The target was the parathyroid hormone/parathyroid hormone-related peptide receptor.

Target sequence: GDDVMTKEEQIFLLHRAQAQCEKRLKEVLQRPAGRPCLPEWDHILCWPLGAPGEVVAVPCPDYIYDFNHKGHAYRRCDRNGSWELVPGHNRTWANYSECVKFL

Starting minibinder sequence: MTPEELRKLIDEKVEDERLRRALQRLANGVEVFRKLKAKGDSDAAYVPMRVRILVLMIRFTEVGDYDKIEDAFLELLQ

Predicted structure:
């Protein structure tokens, strides 16, 4: 029935989410305010604007049908307005473990 | 890069057995992609998306060096 998302629908919604994320970033860059962590598309979901020192929670995206949609993904915005990095690496940390249990 | 080289890289770089098994299962996605692409099956576009998402989830969440593994997956799924 119409309750089951097809593979084609998932691809479409993912690309639309990416485009919406790029638009959100552009809008934020037009309104300078403090030192926020900027919206960012990480190839999975759009991280929203984060306040310095904030733990940011985003629902696991519904356009991935086999995700745990009751779960959340997390990032931390540091006090300088930078998304927190994985210790010892030059890459952003994010906790996606609630979205897929097989990991 | 070859699928066999990807599997060896996973075994060499990933010490955690749970993560190693997960990544080897994702490497099976390369085989699925090749079969679908050879048939002209429209699902071929979906497999690279799913594999990339799951590799990135591991890369973002887990401590370790996954850059070469991610690059190898992306190369093989083109």
């Amino acid at each position: 029935g119409d309750d089951v998302m097809t593979k084609e629908e998932q691809i479409f919604l993912l690309h639309r989410a990416q485009a919406q994320c790029e638009k959100r970033l552009k809008e934020v860059l037009q309104r300078p305010a403090g030192r926020p962590c900027l919206p960012e598309w990480d190839h999975i979901l759009c991280w929203p604007l984060g306040a310095p020192g904030e733990v940011v929670a985003v629902p696991c995206p519904d356009y991935i049908y086999d995700f745990n949609h009751k779960g959340h993904a997390y990032r931390r915005c540091d006090r300088n307005g930078s998304w927190e990095l994985v210790p010892g690496h030059n890459r952003t940390w994010a906790n996606y473990s609630e979205c897929v249990k097989f990991l | 890069m070859t699928p066999e080289e990807l599997r060896k890289l996973i075994d060499e770089k990933v010490e955690d057995e749970r993560l190693r098994r997960a990544l080897q299962r994702l490497a099976n996605g390369v085989e699925v992609f090749r079969k679908l692409k050879a048939k002209g099956d429209s699902d071929a576009a979906y497999v690279p998306m799913r594999v990339r998402i799951l590799v990135l989830m591991i890369r973002f969440t887990e401590v370790g060096d996954y850059d070469k593994i991610e690059d190898a997956f992306l190369e093989l799924l083109q």

All structures and binding outcomes described here were predicted computationally, not measured.

In the binder's I53T/M57A variant, predicted binding was stronger than in the starting design. Both swaps shortened side chains on helix 3. Position 53 kept its contact with target F67 and exchanged target I44 for I64, while A57 still met target F67 and Y96 but no longer reached V100. Smaller residues may let the helix sit more comfortably against these aromatic rings, although neither swap was tested alone. This variant became the working design.

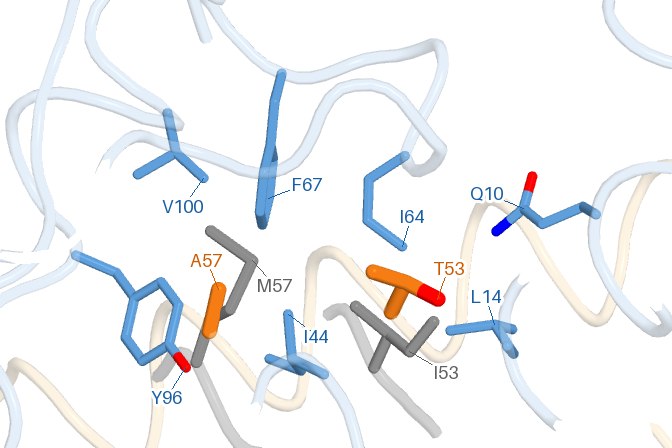
I53T and M57A near target I44, I64, F67, Y96 and V100, with old side chains in gray, new ones in orange and target residues in blue. Throughout, dashed lines are the polar contacts of just the one model drawn; the text goes by what most predictions agree on, which may be fewer bonds.

The R34K/A38E/F60Y variant was expected to bind more tightly than the working design. Y60, on helix 3, preserved the phenylalanine's packing against target D42, I44, A94 and Y96 and added a hydrogen bond to the backbone of target D42. Positions 34 and 38, on helix 2, had no stable target contact before or after, making the new hydroxyl a plausible but unproven cause. All three swaps were kept.

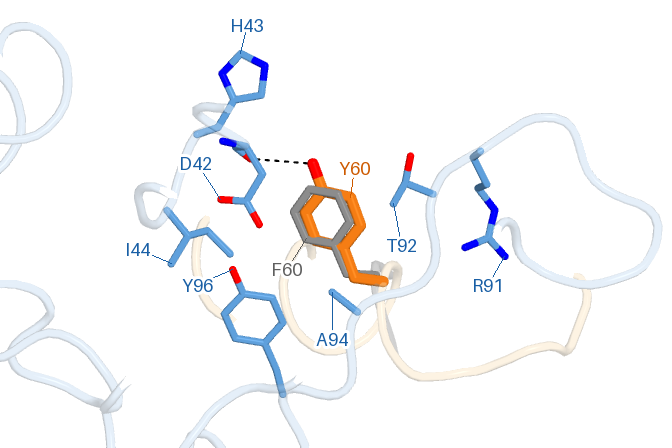
F60Y among target D42, I44, A94 and Y96.

When S42A/D43S/R50Q/A57L was introduced, predicted binding declined sharply. The complex could not be modelled reliably. The swaps removed the charges behind the salt bridges from binder D43 to target K7 and from binder R50 to target D66, and leucine may have crowded the space occupied by A57.

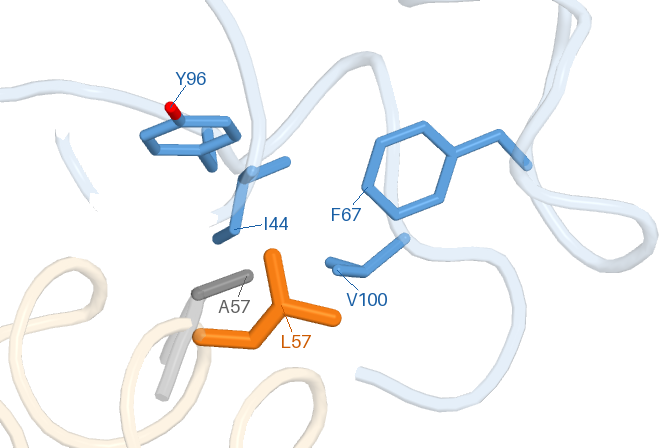
A57L beside target I44, F67, Y96 and V100.

For predicted binding, R25L/R50L/L56I/E62W was harmful. The leucines gave up a hydrogen bond to the backbone of target L103 and the salt bridge to target D66. Loop position 62 lost its backbone hydrogen bond to target R91. New packing by W62 on target S97 and V100, and by I56 on target H43, apparently did not compensate for these polar contacts.

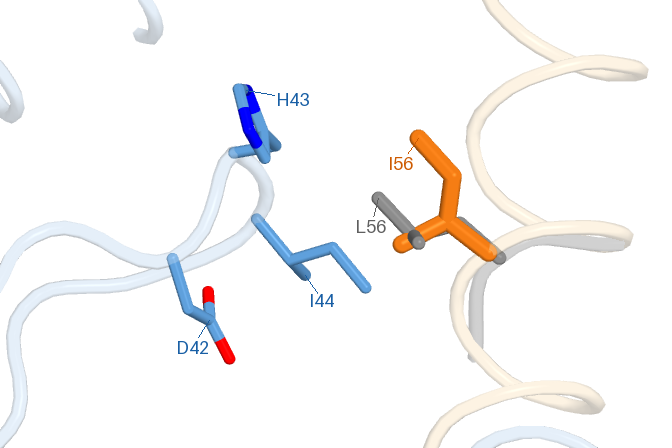
L56I beside target D42, H43 and I44.

In the R59M variant, the modelled association was stronger than in the working design. Arginine, near the end of helix 3, had placed its positive charge close to that of target R91. Methionine retained the backbone hydrogen bond to that residue while presumably relieving the repulsion. The swap was carried forward.

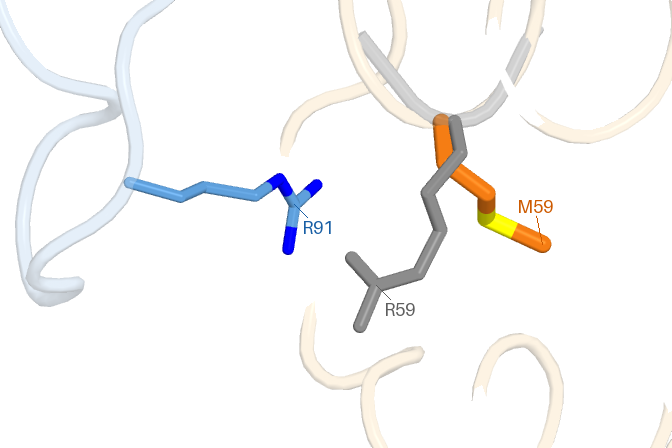
R59M beside target R91.

The L26I/A57I/D65E variant was expected to bind far more weakly than the working design. The binder shifted, taking T53 away from target I64 and F67 and breaking the hydrogen bond from Y46 to target Q10. I26 only grazed target F102, and E65 had no stable contact. The branched isoleucine at 57 may have pushed helix 3 out of place.

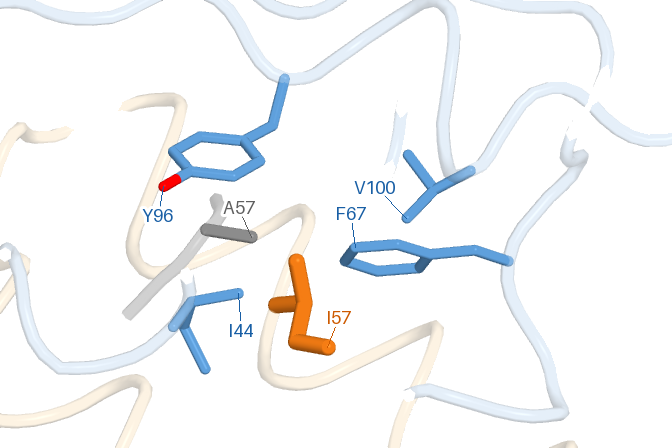
A57I near target I44, F67, Y96 and V100.

When D71E was introduced, predicted binding held roughly steady. Neither acidic side chain engaged the target from this helix 4 position, and the swap was not adopted.

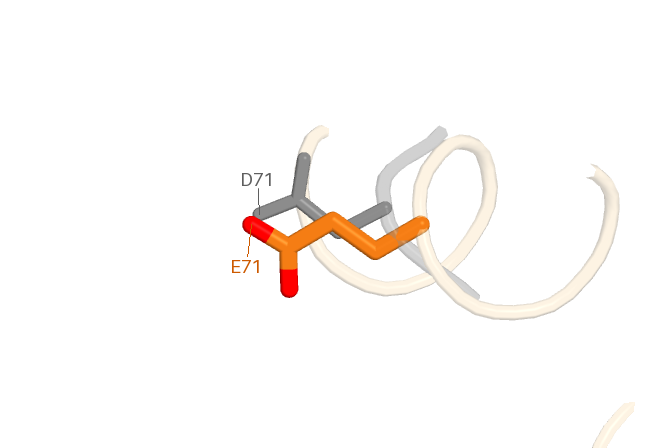
D71E, with no target residue near enough to be drawn.

For predicted binding, L26A/R50H/Y60E/E70L was very harmful. No dependable arrangement of the complex emerged. Previously, L26 had rested on target F102, R50 had paired with target D66, and E70 had been marginal. Glutamate at 60 replaced a well-packed ring with a negative charge that target D42 could repel, so several losses may have combined.

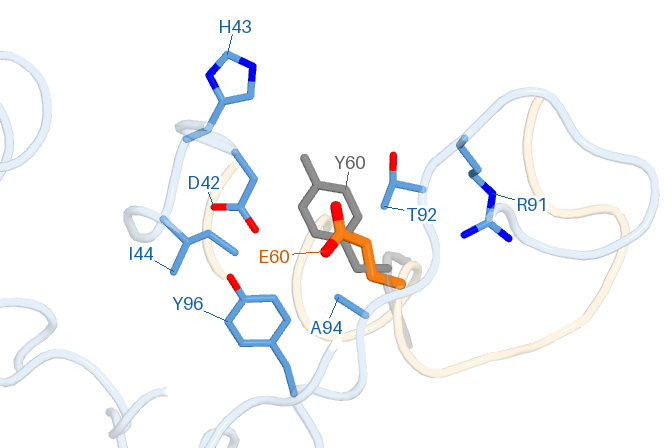
Y60E among target D42, I44, A94 and Y96.

In the I58V variant, computed binding was about as strong as in the working design. The shorter helix 3 side chain kept its contact with target L103 but lost target V100 and F102, suggesting that this packing was dispensable or offset by gains elsewhere. The working design was unchanged.

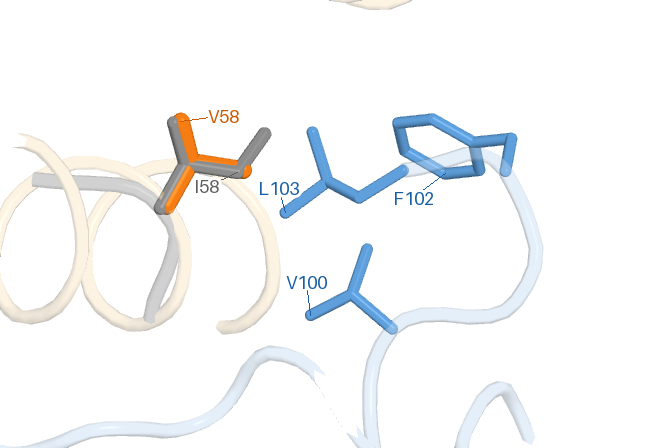
I58V beside target V100, F102 and L103.

The Y46N/A57V/V63M variant was expected to bind much more weakly. On helix 3, N46 hydrogen-bonded to the backbone of target K7 but lacked the tyrosine's packing there and its bond to target Q10. Binder D43 also lost its salt bridge. V57 reached target V100, and M63 moved from target V86 to P87 and W93. Once more, a residue larger than alanine at 57 accompanied a large decline, though again alongside other swaps.

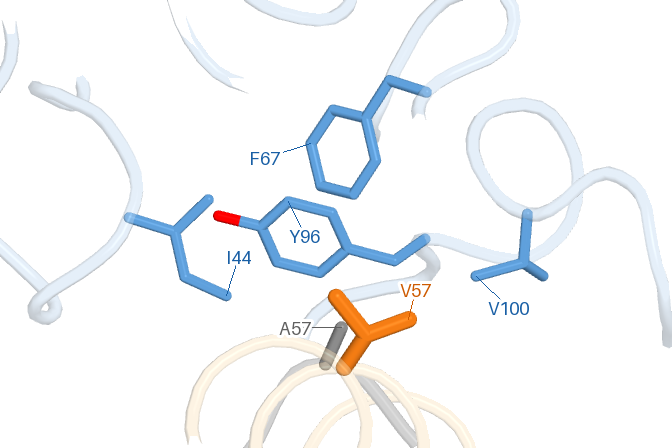
A57V near target I44, F67, Y96 and V100.

When A22Y/R25M/Y46F/E70P was introduced, modelled binding fell steeply. F46 lay against target K7, Q10 and I11 but had no hydroxyl to bond with the glutamine. On helix 2, Y22 maintained contact with target F102, whereas M25 lost it. P70 made no stable contact, and proline may have disturbed helix 4.

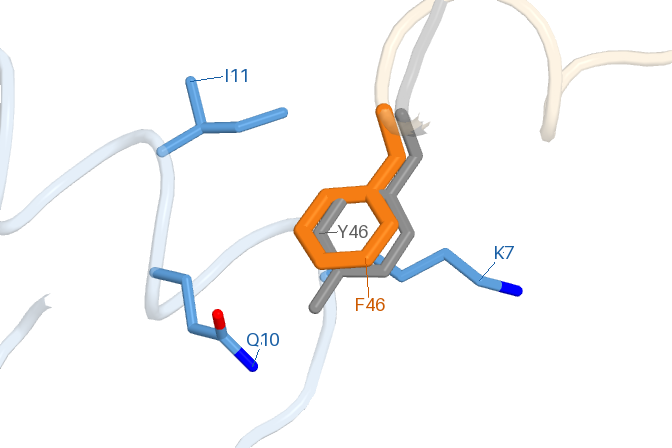
Y46F beside target K7, Q10 and I11.

For predicted binding, L19Y/Y46I was detrimental. I46 contacted target K7 and I11 but could not hydrogen-bond to target Q10. Y19, on helix 2, merely brushed target S97 and V100, which probably offered little in return.

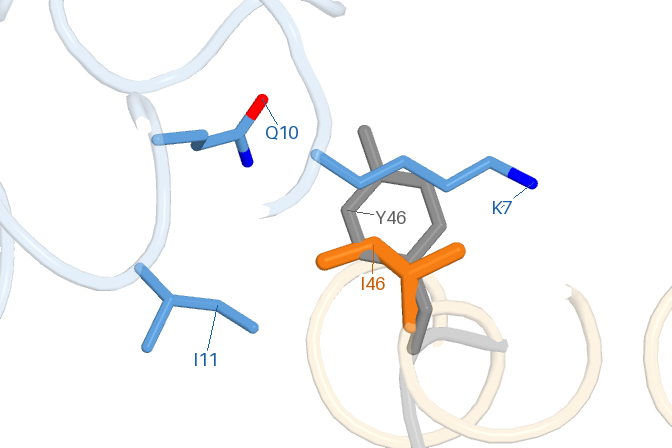
Y46I beside target K7, Q10 and I11.

In the V63P variant, predicted affinity was similar to that of the working design. Proline loosened the loop's contact with target V86, while binder Y46 switched its hydrogen bond from target Q10 to E8. The valine's packing seemed to matter little, and the swap was not retained.

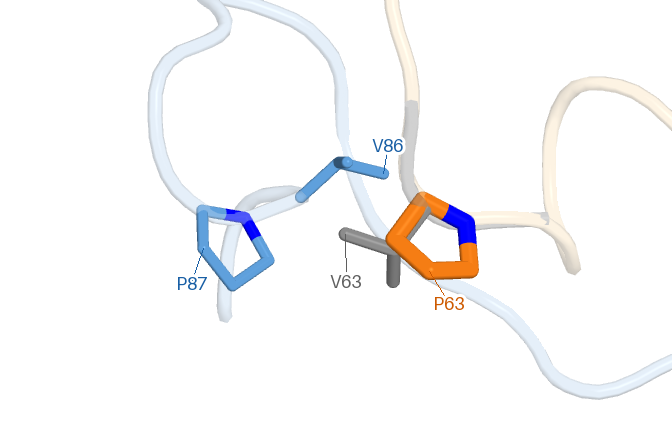
V63P near target V86 and P87.

The K39R variant was expected to bind about as tightly as the working design. The swap conserved the charge at a helix 2 position with no lasting target contact, and it was set aside.

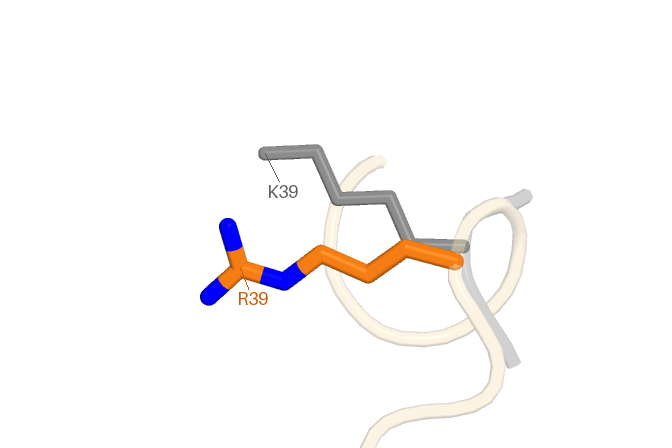
K39R, with no target residue close enough to show.

When I58V/V63P/E70F/L74F was introduced, predicted binding improved. The backbone of P63 hydrogen-bonded to target H89, V58 only skimmed target L103, and neither phenylalanine on helix 4 engaged the target. I58V and V63P had each been neutral alone, so the gain may reflect their combination or altered packing within the binder; the contacts did not settle this. All four swaps entered the working design.

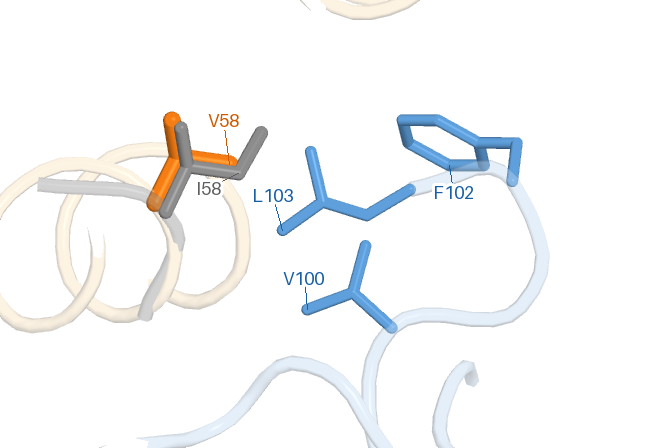
I58V near target V100, F102 and L103.

For modelled binding, L26F/L54V/M59L was severely damaging. L54, in the middle of helix 3, had spanned target D66, F67, V100 and F102, but valine reached only the last of these. F26 made little contact with target F102, and L59 lost the backbone hydrogen bond to target R91. Both the hydrophobic packing and the attachment near the helix end appeared to suffer.

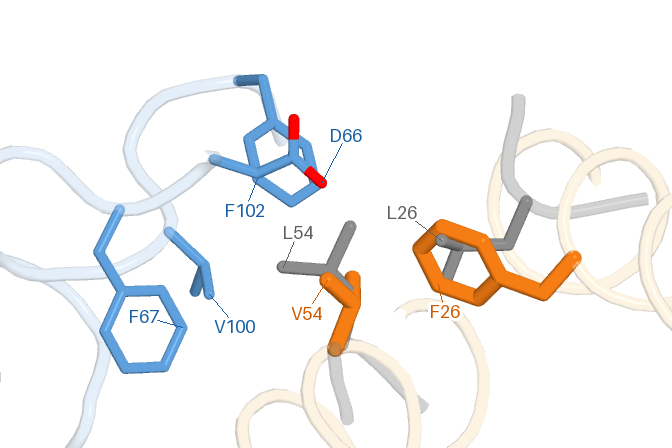
L54V and L26F near target D66, F67, V100 and F102.

In the L54A/Y60N/E62S variant, predicted binding was far weaker than in the working design. The binder could not be placed on the target with confidence. Removing both the leucine at 54 and the ring at 60 probably stripped away much of the nonpolar interface, while the role of S62 remained unclear.

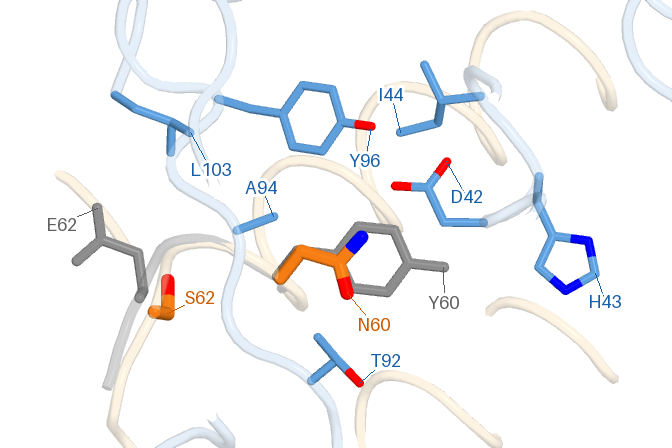
Y60N and E62S with target D42, I44, A94, Y96 and L103.

The T53V/M59E/P63N variant was expected to bind much less tightly. Its position on the target was uncertain. Beforehand, T53 had nestled against target I44, I64 and F67, and the backbones of M59 and P63 had bonded to target R91 and H89, respectively. Glutamate might have been attracted to that arginine, but no net benefit appeared, and the old contacts did not single out a cause.

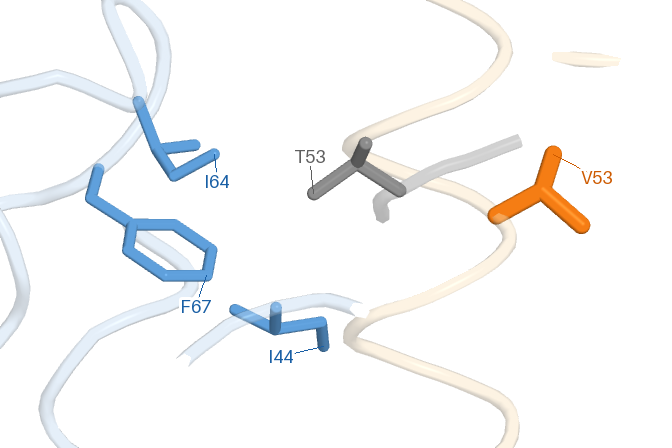
T53V, overlaid on the earlier design's pose, near target I44, I64 and F67.

The best design overall carried R34K/A38E/I53T/M57A/I58V/R59M/F60Y/V63P/E70F/L74F. It had a confidently modelled interface and was predicted to bind far better than the starting design.

Final sequence: MTPEELRKLIDEKVEDERLRRALQRLANGVEVFKKLKEKGDSDAAYVPMRVRTLVLAVMYTEPGDYDKIFDAFFELLQ

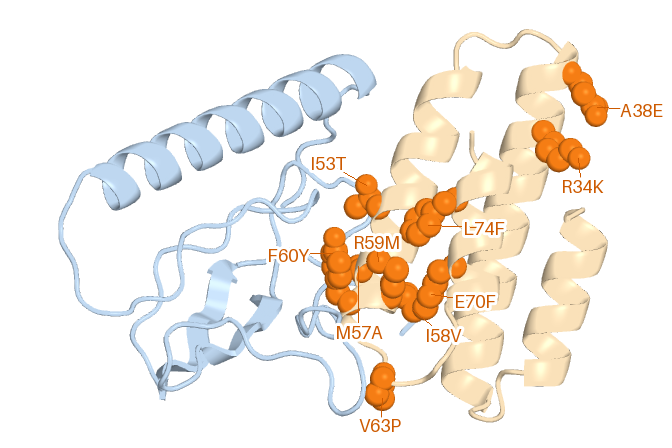
The final complex, with the target in pale blue, the binder in pale orange and side chains that differ from the start as orange spheres.

Taken together, the predictions favored a binder whose helix 3 fitted closely against the hydrophobic surface formed by target I44, F67, Y96, V100 and F102. The preferred pattern was a compact threonine at 53, a long-reaching leucine at 54, alanine at 57, and tyrosine at 60, which offered both a ring for packing and a hydroxyl for the backbone of target D42. Binder A22, R25 and L26 covered target F102 from helix 2.

Around this core, the predictions favored binder D43 opposite target K7, binder R50 opposite target D66, a hydrogen-bonding tyrosine at 46, and an uncharged methionine at 59 beside target R91. The backbone of binder residues 59 to 63 supplied hydrogen bonds to target H89, R91 and A94. Changes to avoid were extra bulk at 57, smaller residues at 54 or 60, replacement of Y46 or R50, and a positive charge at 59. Only the last was isolated by a single swap; the others were inferred from designs with several changes.